Designing a minibinder against a VOC family protein

The target is a VOC family protein from Bacillaceae.

Target sequence: MAESLLGNRNINQLAFVVKDIEAANLAFTRLLGIKKAEPFLTGDSSVSKVTFRGVPTESQSKLAFLNTPTVQFELIEPDKNPGTMREFLDEVGEGIHHIAFDVDSIQKRLPIMEKNGYPALQTGEFTSSDGRYVYVDTLDDHKTLVELLEKVRSQE

Starting binder sequence: GEIEAIRETLDEIVDALTETKRLRDDGDADEDDLKAAKRRYFRLARALPKLSESPRVRRLLSMAYYRLALRILGGASEEEVDAYVESVLEAARR

Here is the predicted structure of the unmutated complex.
């Protein structure tokens, strides 16, 4: 089998950028037959340390996670600060923004992605989960962005 | 032509990032001025890869604005930044 740039074939998450998270939450939970997930606001920049195109931003989003047996649906309503979600919403509209994969190490995988022409678009940290993420610009070749997810405590 | 447009936009990106760093590091800077410098950078960075129809050059330019942001906000000297810009232009001509 050919070696993967990601080292992983398991889709963790499918994410949607929306204008109204309450409306989207209702629509998706009815579709899936599950209870509505309470939206929450991402941390401010001092905690989340979001960079967009390499530059720190104050971007925050309302998120809702809808779990299924196989993949998680993520609903994202961005604020008006610069960021990949806001840019997508303004330039493209509502829709699928990214697919997400758990990776062993962003430090290992991101240079591999960059070498193959897929640069980092947005980075951030998950303080509550002791993890970090990167949105990689794969749009031209894969027609959506790819998110690399790393848990800081993944060892031994 | 294309190379001239790329150089002009790279120069503007360097200016916007340099201003962003200056305002970030100035304890007395107006928050609105910092936001404006960042917004100018974001517009330029989005526009830079679109100056070329070559997939190779688009990817090169996407890496370029990202690496410029890291270098400049990380305190790289003007000489280091200028050398990097020249290397990007040389690679784009290929």
């Amino acid at each position: 089998m050919a070696e993967s740039l990601l080292g992983n074939r398991n889709i963790n998450q499918l994410a949607f950028v929306v204008k109204d998270i309450e409306a989207a939450n209702l629509a998706f939970t009815r579709l899936l037959g599950i209870k509505k997930a309470e939206p929450f606001l991402t941390g401010d920049s001092s905690v989340s340390k979001v960079t967009f195109r390499g530059v720190p931003t104050e971007s925050q989003s309302k998120l809702a996670f809808l779990n299924t047996p196989t993949v998680q649906f993520e609903l994202i309503e961005p604020d008006k600060n610069p960021g990949t979600m806001r840019e997508f919403l303004d330039e493209v509209g509502e829709g699928i923004h990214h697919i997400a994969f758990d990776v062993d190490s962003i430090q290992k995988r991101l240079p591999i992605m960059e070498k193959n022409g897929y640069p980092a678009l947005q980075t951030g940290e998950f303080t509550s989960s002791d993890g970090r993420y990167v949105y990689v610009d794969t749009l031209d070749d894969h027609k959506t962005l790819v998110e690399l997810l790393e848990k800081v405590r993944s060892q031994e | 032509g294309e190379i001239e447009a790329i150089r002009e936009t790279l120069d503007e990106i360097v200016d916007a990032l340099t201003e962003t760093k200056r305002l970030r590091d100035d304890g007395d800077a107006d928050e609105d001025d910092l936001k404006a410098a960042k917004r100018r950078y974001f517009r330029l960075a989005r526009a830079l890869p679109k100056l070329s129809e070559s997939p190779r050059v688009r990817r090169l330019l996407s890496m370029a604005y990202y690496r410029l942001a890291l270098r400049i906000l990380g305190g790289a000297s003007e000489e280091e930044v200028d050398a990097y810009v020249e290397s990007v232009l040389e690679a784009a001509r290929r």

All structures and outcomes here are computed predictions, untested by experiment.

Is the mutant with F to Y at position 42 predicted to bind better than, worse than or the same as the starting binder, our initial template?

Result: Worse. Binder F42 rests against target F52, V55 and P82, whereas the mutant cannot be placed reliably. This largely nonpolar patch may have no room for an added hydroxyl.

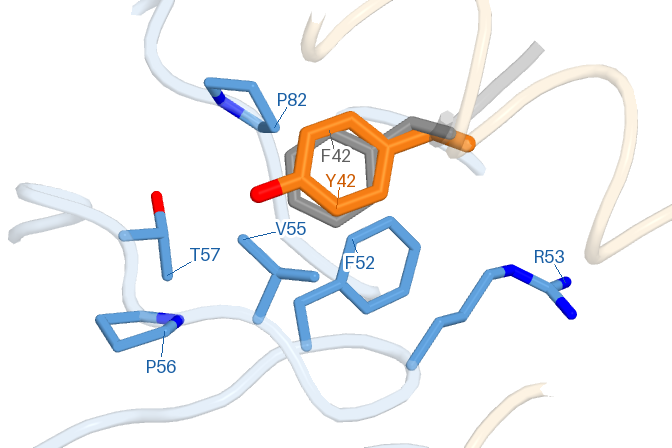
F to Y at position 42, with the old side chain gray, the new one orange and target residues, including F52, V55 and P82, blue. In every panel, a dashed line is a polar contact in that particular model; the text goes by what most predictions agree on, which may be fewer bonds.

Is R to Y at position 46 a neutral change for predicted binding?

Result: No, it is detrimental. Binder R46 lies against target E87 and forms a salt bridge with E91, though it is also near the target's like-charged R53. The mutant has no dependable docking position, perhaps because this template needs the bridge.

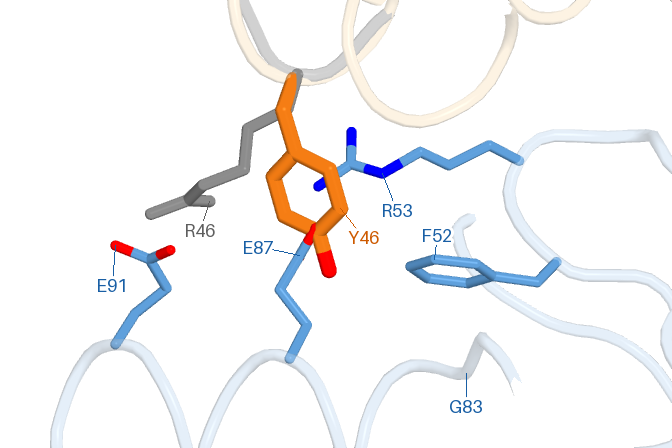
R to Y at position 46, overlaid on the template's pose near target R53, E87 and E91.

With R to E at position 39, would the binder be expected to hold the target more firmly?

Result: Yes, far more firmly. Binder R39 leans on target P82, which E39 only grazes, so direct contacts do not explain the gain. A negative charge may be better suited to the nearby target K80. This mutant becomes the template.

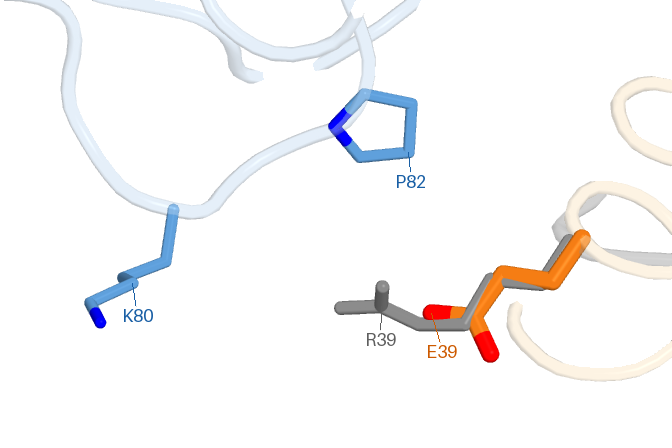
R to E at position 39, beside target K80 and P82.

Is the mutant with F to L at position 42 a stronger binder in the prediction?

Result: No, it is much weaker, and its placement is uncertain. Leucine is hydrophobic too, but probably cannot cover target F52, V55 and P82 as the broad, flat ring does.

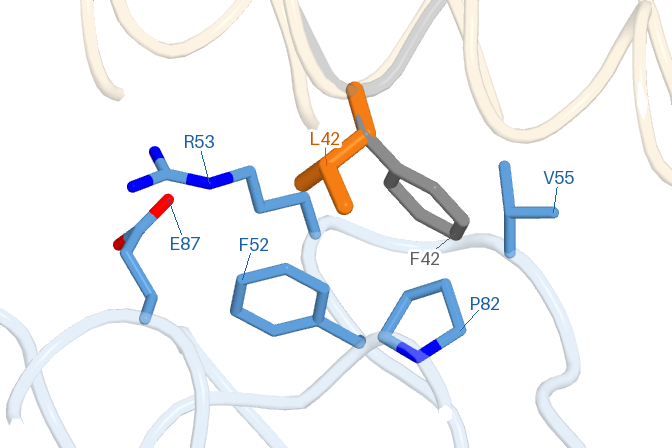
F to L at position 42, overlaid on the template's pose near target F52, V55 and P82.

Does M to I at position 63 improve modelled recognition of the target?

Result: No, recognition worsens sharply. Binder M63, on helix 3, fits against target E114 and P119. I63 keeps no consistent contact and the binder docks differently, suggesting that a shorter, branched side chain cannot match methionine's reach.

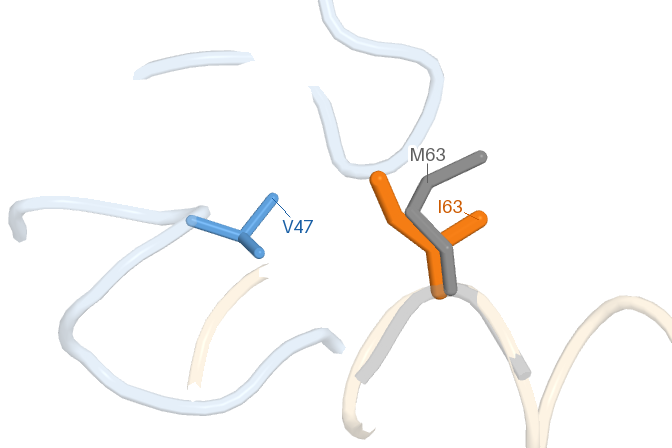
M to I at position 63 near target V47, with the template overlaid on the mutant's pose.

Does Y to H at position 65 leave predicted binding better, worse or the same?

Result: Far worse. Binder Y65 both lies against target R53 and hydrogen-bonds to it. With histidine, no convincing complex emerges, possibly because the smaller ring cannot do both jobs.

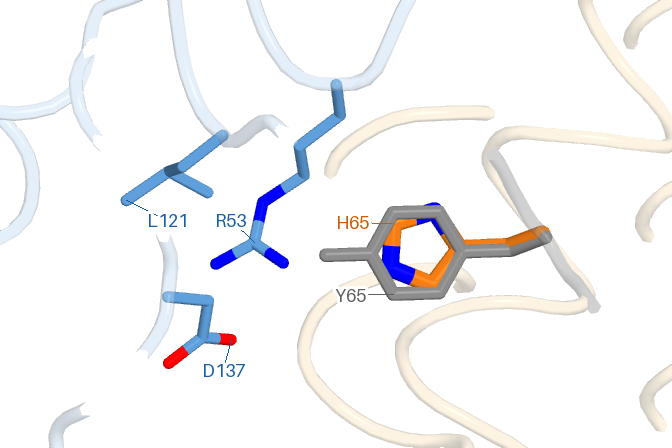
Y to H at position 65, overlaid on the template's pose near target R53, L121 and D137.

On the template carrying E39, is R to Y at position 46 neutral for computed binding?

Result: No, it is beneficial. Binder Y46 gives up the salt bridge to target E91 but lies against R53, E87 and E91, while binder E39 settles onto target P82. The same change hurt with R39 in place, so its value depends on the surrounding sequence. The template now carries E39 and Y46.

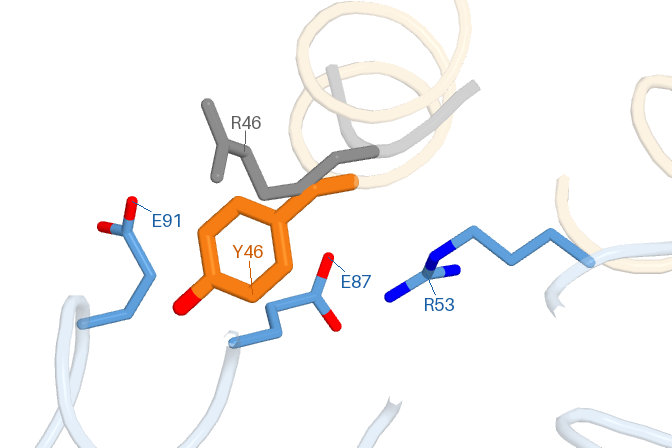
R to Y at position 46, beside target R53, E87 and E91.

Would A to F at position 45 give a firmer predicted grip?

Result: No, a much looser one. Binder A45 only brushes target R53, while F45 meets target L41 in a different binding arrangement. The ring may be too bulky for the original fit.

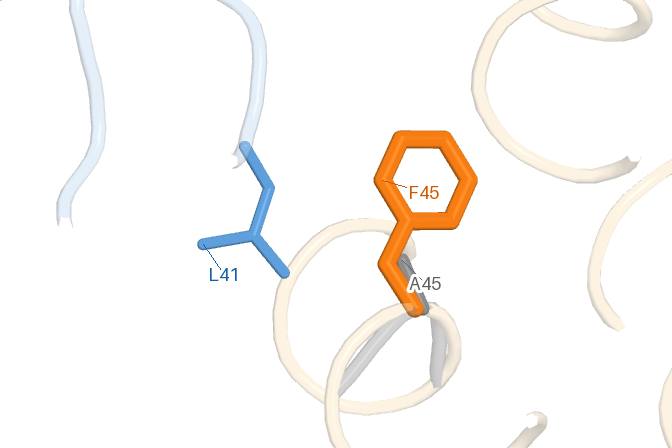
A to F at position 45 near target L41, with the template overlaid on the mutant's pose.

Is the mutant with F to Q at position 42 expected to be a stronger binder?

Result: No, a far weaker one. In this template, binder F42 touches target F52, R53, V55, T57 and P82. Flexible, polar glutamine probably cannot replace that packing, and the mutant finds no clear seat.

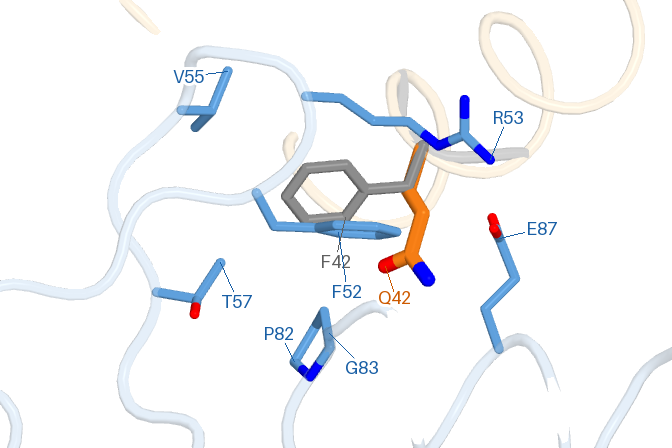
F to Q at position 42, overlaid on the template's pose near target F52, R53, V55, T57 and P82.

Does Y to L at position 65 improve predicted recognition?

Result: No, recognition worsens. Binder L65 loses the hydrogen bond and scarcely reaches target R53. Binder K50 gains a salt bridge to target E91, but binder E39, F42 and R58 lose their contacts with target P82, R53 and D140, respectively. As with histidine, the result suggests a need for tyrosine's ring and hydroxyl.

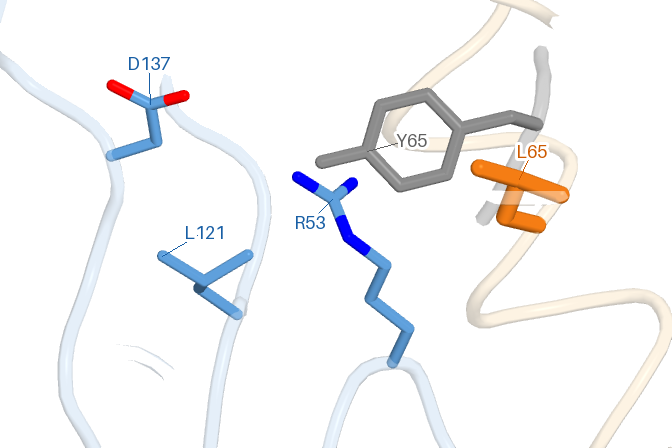
Y to L at position 65, beside target R53, L121 and D137.

Is modelled binding better, worse or the same with E to D at position 31?

Result: Much worse, and the binder sits differently. Neither side chain at this helix 2 position makes lasting contact with the target, so the contacts offer no explanation.

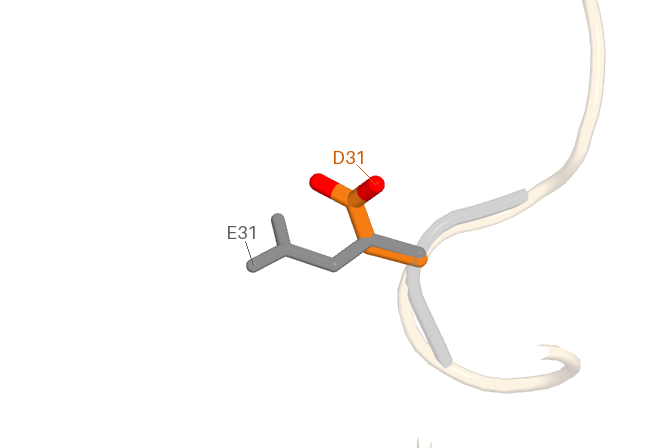
E to D at position 31, with the template overlaid on the mutant's pose and no target residue nearby.

Is R to H at position 59 neutral as far as predicted binding goes?

Result: No, it is harmful. Binder R59 touches target G117 and forms a salt bridge with D141. In a rearranged complex, H59 instead meets target S46 and V47, with a backbone hydrogen bond to S46. Histidine, shorter and mostly uncharged, probably cannot maintain the bridge.

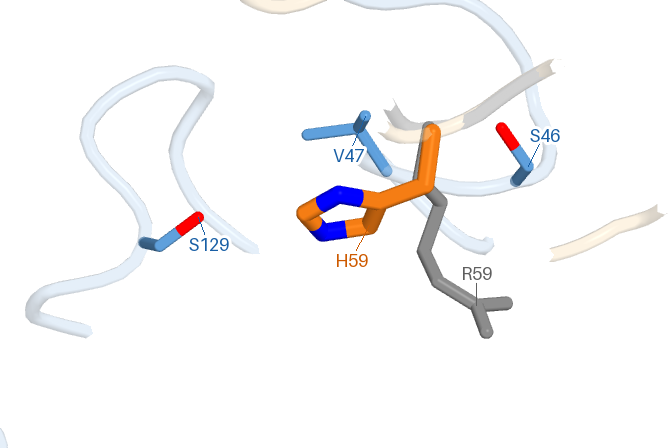
R to H at position 59 near target S46 and V47, with the template overlaid on the mutant's pose.

With L to I at position 73, would the modelled binder hold on more firmly?

Result: No, far less firmly. Binder L73 rests on target V55, while I73 has no stable partner. The two side chains are equal in size, so branching closer to the backbone may spoil the fit.

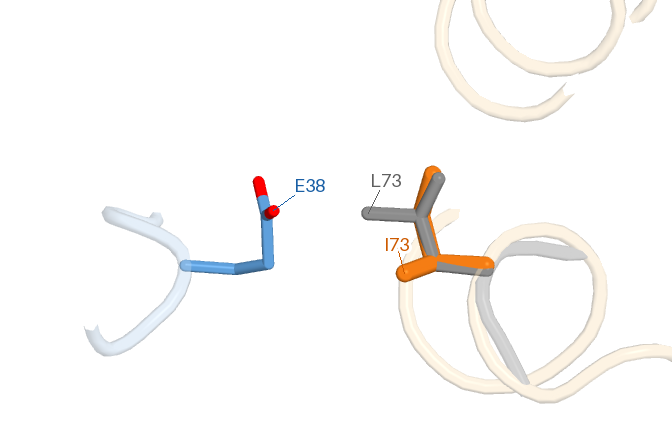
L to I at position 73 near target E38, with the template overlaid on the mutant's pose.

Does F to W at position 42 make a stronger predicted binder?

Result: No, a much weaker one, with no trustworthy placement. Tryptophan is probably too large for the site around target F52, V55 and P82. Together with tyrosine, leucine and glutamine, it points to a close match for phenylalanine's shape and nonpolar character.

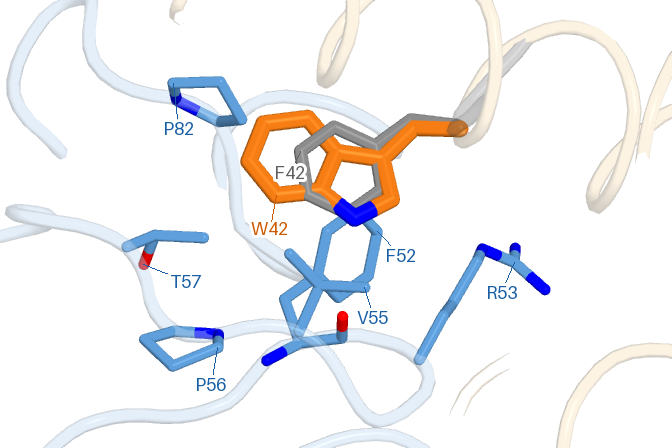
F to W at position 42, overlaid on the template's pose near target F52, V55 and P82.

Does R to K at position 67 improve computed recognition?

Result: No, recognition is about the same. Both side chains are positive and only skim target E114, so little seems to be at stake in the exchange. The template keeps R67.

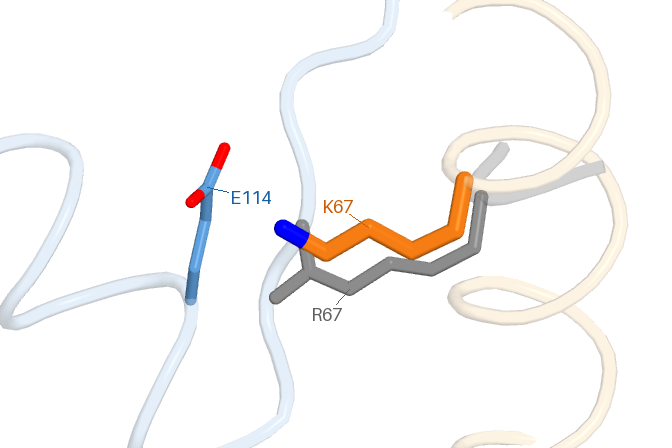
R to K at position 67, beside target E114.

Is the mutant with R to F at position 58 predicted to bind better, worse or equally well?

Result: Far worse. Binder R58 forms a salt bridge with target D140, whereas uncharged F58 finds no regular contact. Binder E39 and F42 also lose touch with target P82 and R53, respectively, so the bridge may help seat the wider interface.

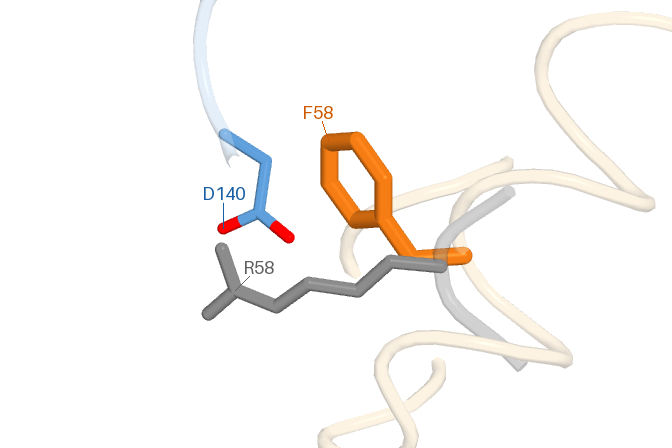
R to F at position 58, beside target D140.

Is L to Y at position 70 a neutral change for modelled binding?

Result: No, it is very detrimental. Binder L70 makes only glancing contact with target G54. Y70 holds no contact and the binder shifts to another arrangement. The larger ring may be hard to accommodate, but the contacts do not establish a cause.

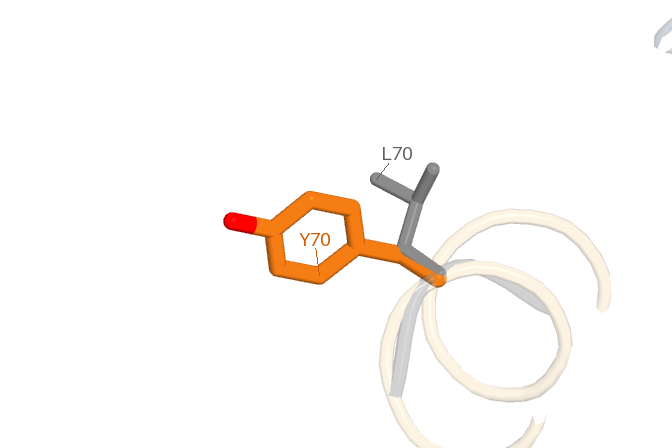
L to Y at position 70, with the template overlaid on the mutant's pose and no target residue nearby.

The best design combines R to E at position 39 with R to Y at position 46. It is predicted to bind far better than the starting binder, and its interface is modelled with confidence.

Final binder sequence: GEIEAIRETLDEIVDALTETKRLRDDGDADEDDLKAAKERYFRLAYALPKLSESPRVRRLLSMAYYRLALRILGGASEEEVDAYVESVLEAARR

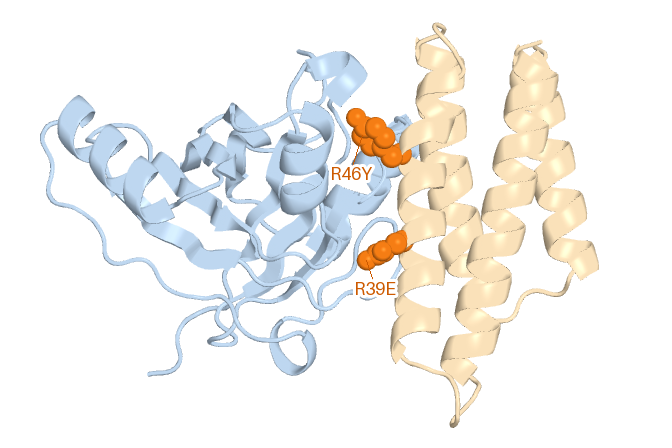
The final complex, with the target pale blue, the binder pale orange and the changed side chains, E39 and Y46, as orange spheres.

On binder helix 2, the predictions favor phenylalanine at 42, set among target F52, R53, V55, T57 and P82. They prefer glutamate at 39 beside target P82 and, once that is present, tyrosine at 46 against target R53, E87 and E91. Binder K38 and Y41 hydrogen-bond to the target backbone at P56 and R53, though neither was varied.

On helix 3, they favor arginines at 58 and 59 for target D140 and D141, flexible methionine at 63 against target E114, G117 and P119, hydrogen-bonding tyrosine at 65 for target R53, and leucine at 73 against target V55. They argue against replacing F42 or Y65, removing either helix 3 salt bridge, putting isoleucine at 63 or 73, adding bulky rings at 45 or 70, and even shortening binder E31, which has no steady target partner.